User: Which surface of the target does this nanobody cover? The target is an excisionase-family DNA binding domain-containing protein from Bradyrhizobium.

Target sequence: MADNDNNKQRRLVEFKDGCRYGKFGKTKAYELIAQERIRAYKMGGKTLIDLDSIDEYHASLPRVESRAML

Starting nanobody: QVQLQESGGGLVQAGDSLRLSCAASGRTRSINNMGWFRQAPGKEREFVAGIRLLRGTTHYADFVKGRFTISRDNVKNTVYLQMNSLKPEDTAVYYCAASRSAFNLDSEKRVSYWGQGTQVTVSS

In silico complex, binder last:
């Protein structure tokens, strides 16, 4: 466990770890980044993803409905 | 898909306070940020204040200087702008804005939905 305390700064992980945390593949991750639905940053050629933004994305997901919509 | 309804505008005297409200309805689950912009006569619309809805984190334009406070009530899907120590230069149409972007709402480029605006007039 490299860092248990992140109240002082962003929770940034490498792209692959962000995909694992977010339960989405690379193609979906790039789509979410392009749409600004998750926050991503460049660091020395690497793409880092803010885990808080993934939590925000998950919070926006629709619930599975008991009936079809429309 | 998302409708924003402002209320609370009006005519007040310099030094007075006023509270604006903005109620969101429709498909609000995808809205990450809400906030306020304003447009004075003959000027471009400018950012005033924003709030990230999930965590409640706030951010303000420099001209606010602690006079305005944005807040939220997630149960009502409503954000508020408490405006204190109003000056004549605060006279403007105030617009509620909502954003699907995960980045802070601080420019019109990130606005997904606009309200119709509410007039605030501050007389000297």
């Amino acid at each position: 466990m490299a860092d248990n305390d992140n109240n002082k700064q962003r929770r940034l992980v490498e792209f692959k770890d962000g995909c694992r945390y977010g339960k989405f593949g690379k193609t979906k991750a790039y789509e979410l980044i392009a749409q600004e639905r998750i926050r991503a940053y460049k660091m020395g050629g690497k793409t880092l993803i803010d885990l808080d933004s993934i939590d925000e994305y998950h919070a926006s997901l629709p619930r599975v409905e008991s009936r079809a919509m429309l | 898909q998302v409708q924003l309804q402002e209320s609370g505008g009006g005519l007040v005297q310099a030094g007075d306070s006023l509270r604006l409200s903005c109620a969101a309805s429709g498909r609000t689950r995808s809205i990450n940020n809400m906030g306020w912009f304003r447009q004075a006569p003959g000027k471009e619309r400018e950012f005033v204040a924003g709030i990230r809805l999930l965590r409640g984190t706030t951010h303000y334009a420099d001209f606010v200087k602690g006079r305005f406070t944005i807040s939220r009530d997630n149960v009502k899907n409503t954000v508020y702008l408490q405006m204190n120590s109003l000056k004549p230069e605060d006279t403007a149409v105030y617009y509620c804005a909502a954003s699907r972007s995960a980045f802070n709402l601080d420019s019109e480029k990130r606005v997904s939905y606009w309200g119709q605006g509410t007039q605030v007039t501050v007389s000297s």

Model: It covers a strand and its neighbouring loop, around target E36 to Y41, and a helical face carrying D52, D55 and E56. CDR3 meets the former, CDR2 mainly the latter, and CDR1 reaches target S60 and P62. Numbering is sequential along each chain, with no antibody scheme. All structures and binding effects here are inferred by computation, not observed.

User: Taking that nanobody as the template, what does S101G do?

Model: Predicted binding is unchanged. In CDR3, serine hydrogen-bonds to target E36, whereas glycine only grazes it, so that bond appears dispensable.

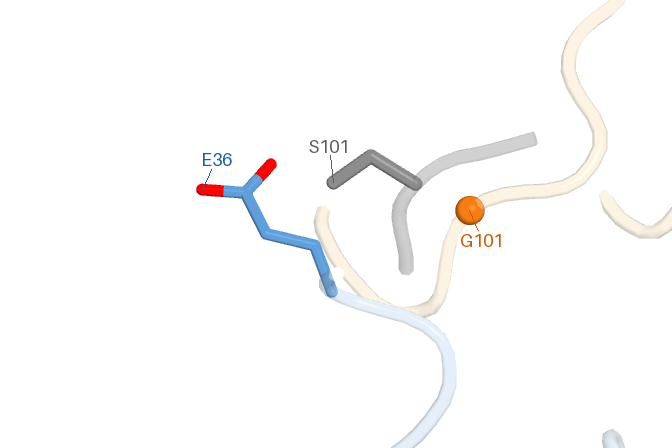
S101G beside target E36, with the old side chain gray, the new one orange and target residues blue. Each close-up shows one of several predicted models, with close polar atoms joined by dashes; the description keeps to bonds found in a majority of the models.

User: What about R29L+A102D?

Model: The pair is predicted to weaken binding greatly, leaving no reliable pose. Binder R29 rested on target S60 and P62, while A102 packed on R37 and I38 and made backbone hydrogen bonds with E36 and R39. Aspartate may fit that close junction poorly, but neither mutation is isolated.

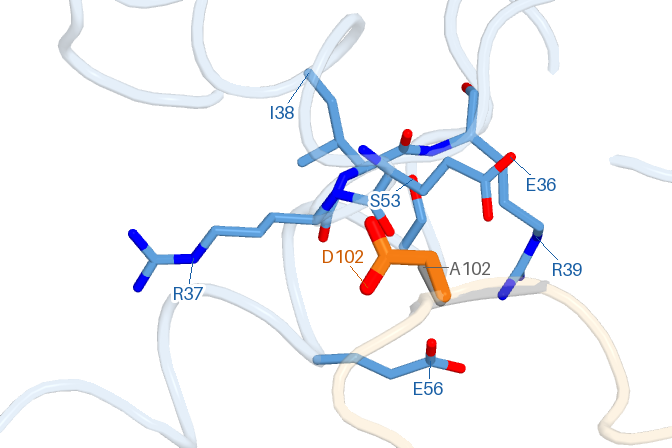
A102D laid onto the template's pose, near target E36 to R39.

User: And R29T+N32W, both in CDR1?

Model: This mutant scores level with the template. Threonine gives up the contacts with target S60 and P62, while tryptophan packs on R37 and E56, where asparagine only brushed E56. The pose shifts, and a gain could be masking a loss.

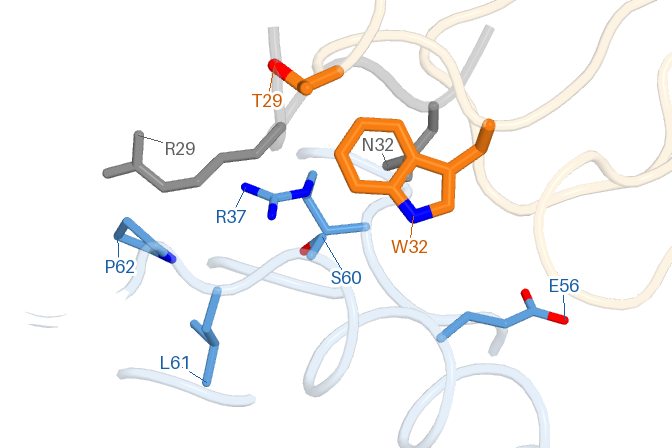
R29T+N32W near target R37, E56, S60 and P62.

User: How does F103Q+R110H fare?

Model: Predicted binding is sharply reduced, and the placement becomes uncertain. Binder F103 lay against target E36, R39 and Y41, and R110 formed a salt bridge with E36. Losing either the ring or the charge could be responsible.

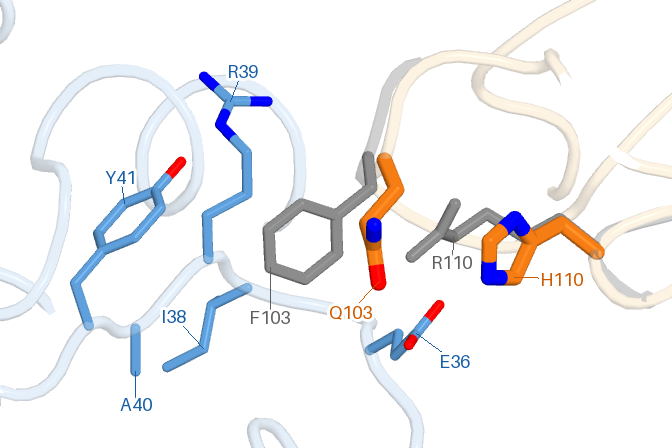
F103Q+R110H laid onto the template's pose, near target E36, R39 and Y41.

User: What happens with F103G?

Model: It scores far below the template, with no dependable pose. Glycine leaves nothing to cover target E36, R39 and Y41, suggesting that this side chain anchors CDR3, though added flexibility might also hurt.

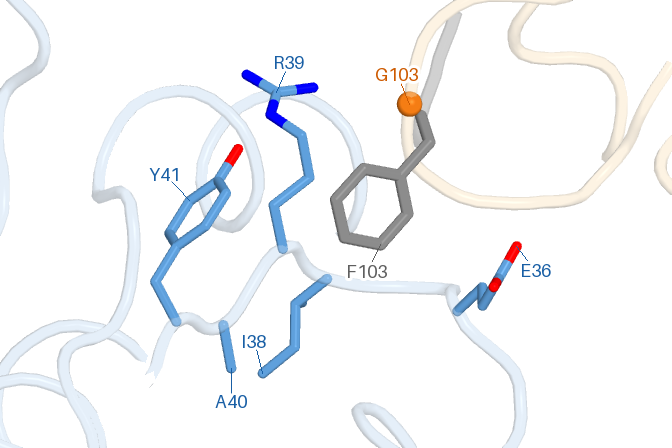
F103G laid onto the template's pose, near target E36, R39 and Y41.

User: And S101T?

Model: Predicted binding stays about the same. Threonine keeps a hydroxyl but hardly reaches target E36. As with glycine, both that hydrogen bond and binder F103's contact with target Y41 lapse at no evident cost.

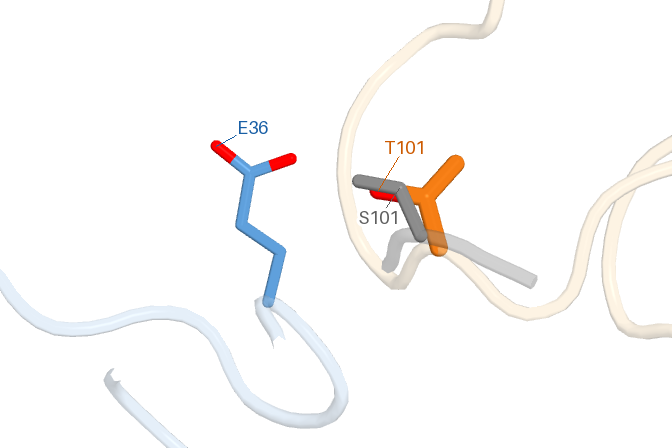
S101T beside target E36.

User: What does R52N+S101Y do?

Model: It is predicted to diminish binding severely, and no convincing pose emerges. In CDR2, R52 formed a salt bridge with target E56, which neutral asparagine cannot reproduce. Tyrosine might also crowd target E36, so the blame cannot be assigned.

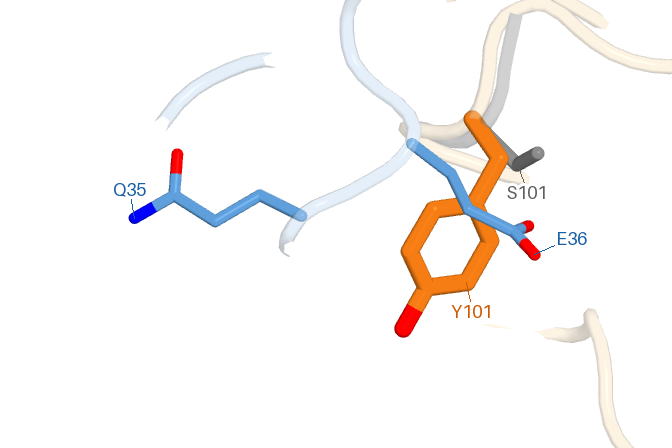
S101Y from this mutant, laid onto the template's pose near target Q35 and E36.

User: What about F103Q alone?

Model: It falls far below the template, again without a trustworthy pose. This mutation therefore suffices for a large loss without R110H. Glutamine's flexible, polar side chain probably cannot replace a flat ring against target R39 and Y41.

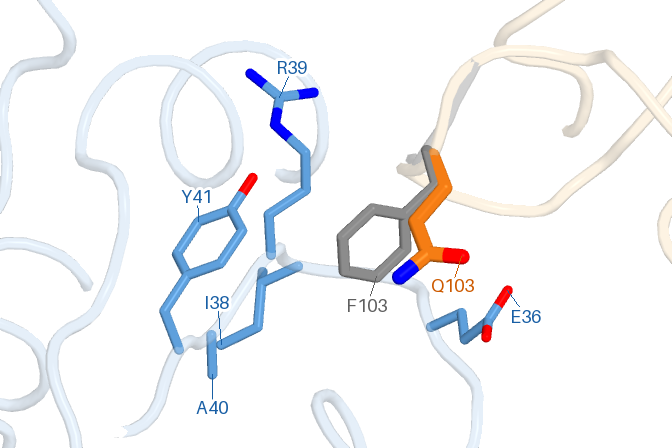
F103Q laid onto the template's pose, near target E36, R39 and Y41.

User: How does S30R do?

Model: Predicted binding is improved, and this mutant becomes the template. In CDR1, serine only skimmed target S60, whereas arginine packs against R37. Arginines can stack despite their like charges, which may help here. Yet binder R52 loses its bridge to target E56, so the contacts explain the gain only partly.

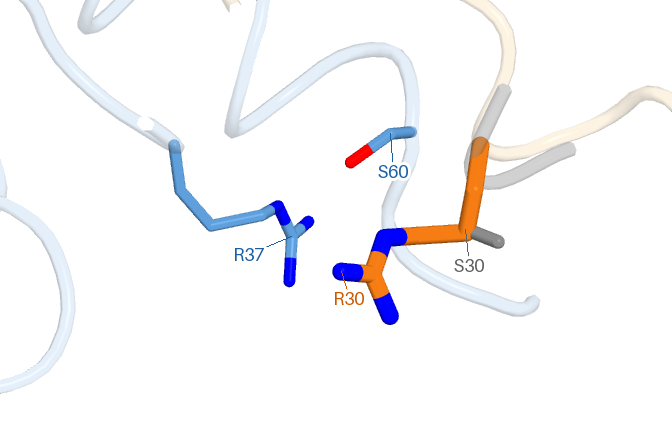
S30R near target R37 and S60.

User: And N32I+S101K?

Model: The pair is predicted to strengthen binding, and both are carried forward. Isoleucine packs on target E56, where asparagine had no stable contact, and lysine packs along E36 in place of serine's hydrogen bond. Binder R52 also regains its bridge to target E56 and rests on R39. Broader packing may account for the gain, but neither mutation can be credited alone.

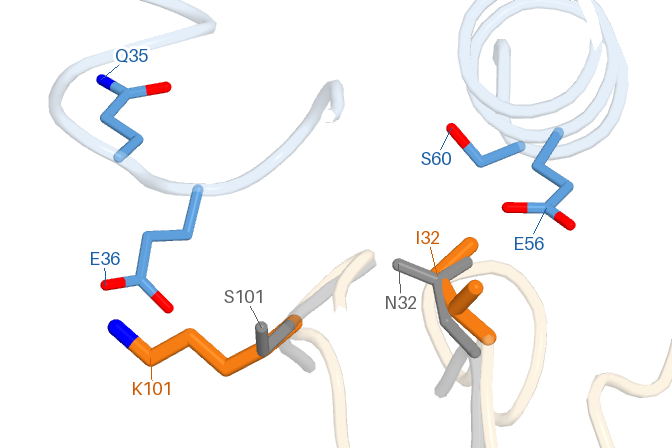
N32I+S101K near target Q35, E36, E56 and S60.

User: What does R52V do?

Model: Predicted binding drops steeply. In this template, arginine forms salt bridges with target D5 and E56 and packs on R39. Valine merely packs on E56, probably being too short and lacking the charge to link those acids. Binder K101 also replaces R110 as the salt-bridge partner of target E36.

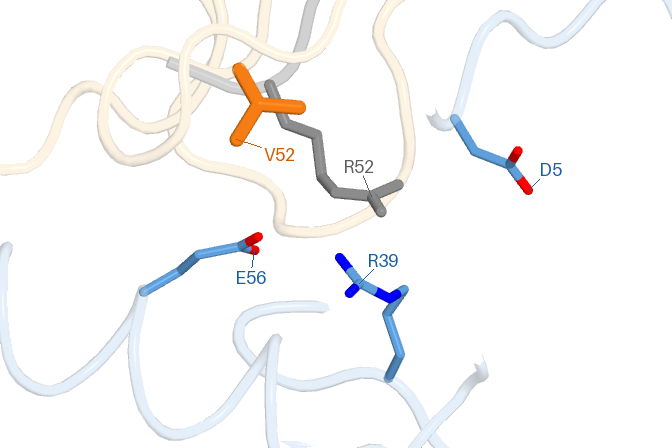
R52V near target D5, R39 and E56.

User: How about R30S+A102P?

Model: This mutant scores far below the template and has no reliable pose. Restoring serine removes the arginine that packed on target R37. Proline lacks a backbone NH and could disrupt the pairing of binder position 102 with target E36. Both may contribute.

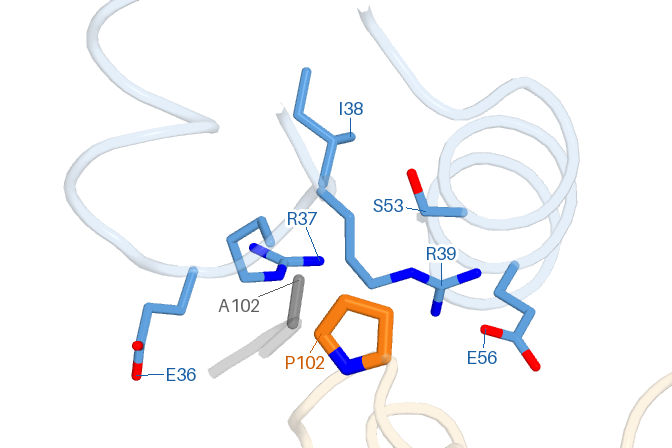
A102P from this mutant, near target E36 to R39.

User: And N104T?

Model: It is predicted to weaken binding substantially. This CDR3 asparagine hydrogen-bonds to target D5, while threonine only brushes D3. Binder R52's packing on target R39 and R110's bridge to E36 also disappear, although K101 gains a bridge to E36. The branched side chain may unsettle the loop.

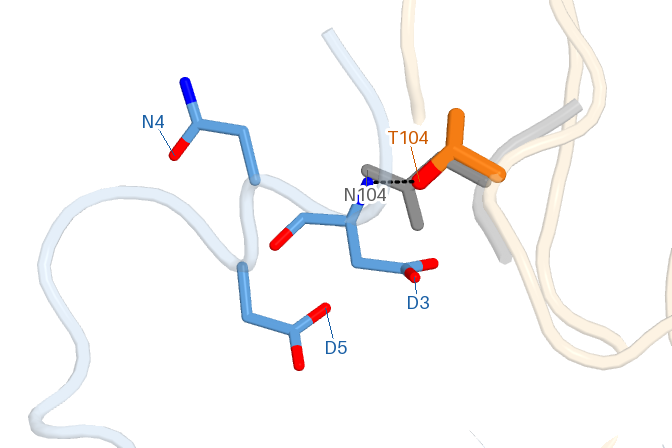
N104T near target D3, N4 and D5.

User: What happens with F103Y?

Model: It is predicted to boost binding, so it joins the template. Tyrosine keeps the ring's packing on target E36, R39 and Y41 and adds a hydrogen bond to the backbone of A40. That extra bond, gained without giving up the ring, is the likely reason.

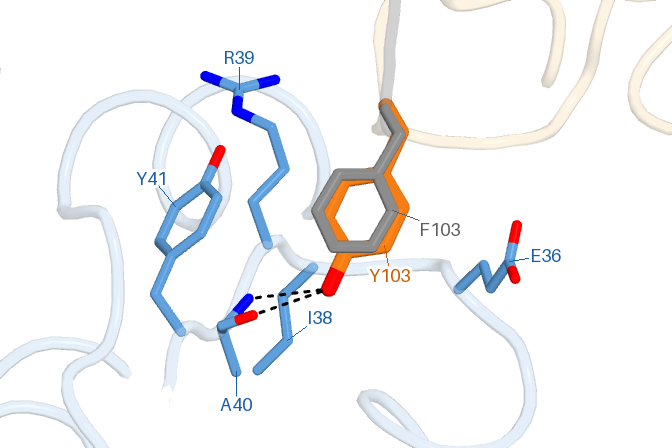
F103Y near target E36, R39, A40 and Y41.

User: How does R52Q fare?

Model: Predicted binding is greatly reduced. Glutamine packs on target E56 and hydrogen-bonds to it, but the salt bridges to D5 and E56 are gone, as is the packing on R39. A neutral polar contact seems a poor substitute.

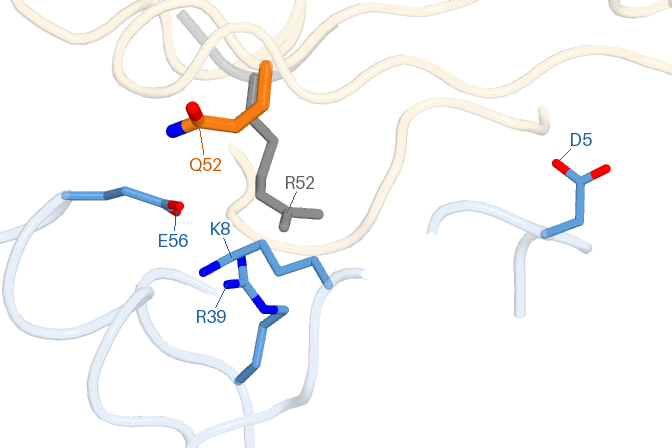
R52Q near target D5, R39 and E56.

User: And R55K+Y103R?

Model: Together they score far below the template. In CDR2, lysine preserves arginine's salt bridges to target D52 and D55. Arginine at 103, however, packs only on target R39, losing E36, Y41 and the A40 bond, and binder R110 loses its bridge to E36. The missing ring is the likelier cause, though neither mutation is tested alone.

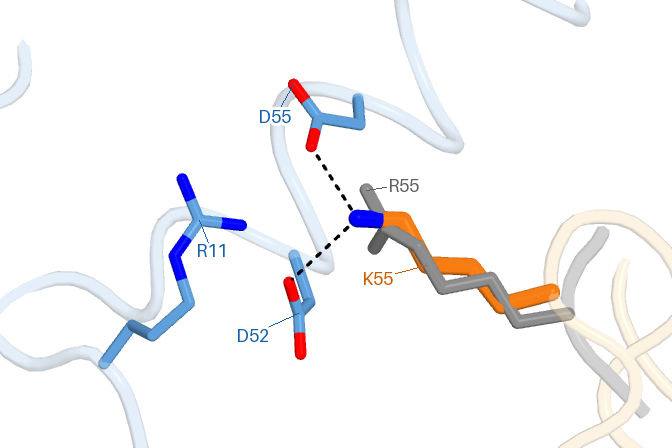
R55K from this mutant, near target R11, D52 and D55.

User: What about R52M?

Model: It is predicted to diminish binding heavily. Methionine is long but uncharged, forms neither of arginine's salt bridges and makes only glancing contact with target R39 and E56. Length alone is apparently not enough.

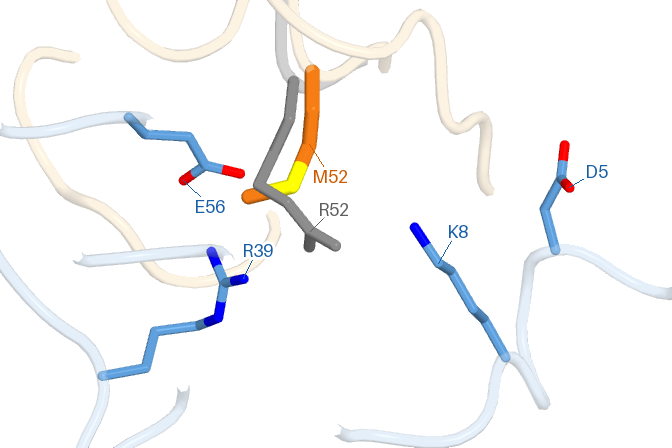
R52M near target D5, R39 and E56.

User: Which design comes out best overall?

Model: The one carrying S30R+N32I+S101K+F103Y. Its predicted binding is far above that of the starting nanobody, and its interface is modelled with confidence.

Final sequence: QVQLQESGGGLVQAGDSLRLSCAASGRTRRIINMGWFRQAPGKEREFVAGIRLLRGTTHYADFVKGRFTISRDNVKNTVYLQMNSLKPEDTAVYYCAASRKAYNLDSEKRVSYWGQGTQVTVSS

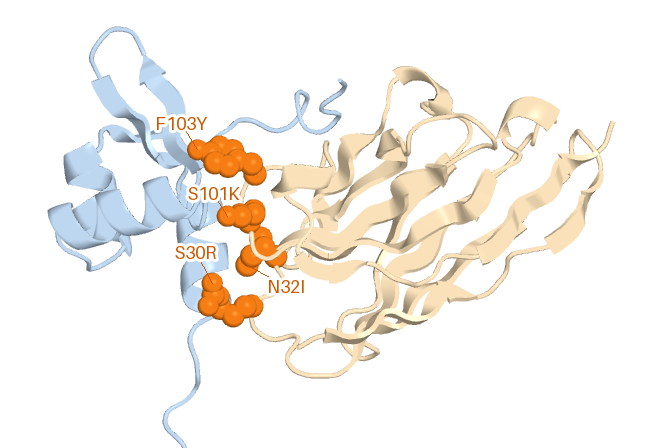
The final complex, with the target pale blue, the binder pale orange and side chains that differ from the start as orange spheres.

User: So what does this target want from a binder?

Model: The predictions favor an aromatic ring at binder position 103 against target E36, R39 and Y41, with tyrosine best among those tried because, it seems, it also bonds to A40. They favor arginine at 52, between target D5 and E56, and asparagine over threonine at 104. Arginine at 30 helps, as do isoleucine at 32 and lysine at 101 taken together.

Binder A102 pairs with the target backbone, R55 bridges to target D52 and D55, and R110 bridges to E36. Keeping a small residue at 102 and positive charges at 55 and 110 looks prudent, although these were only changed in pairs.

The predictions argue against losing the ring at 103, placing a neutral residue at 52 and, less certainly, putting aspartate or proline at 102.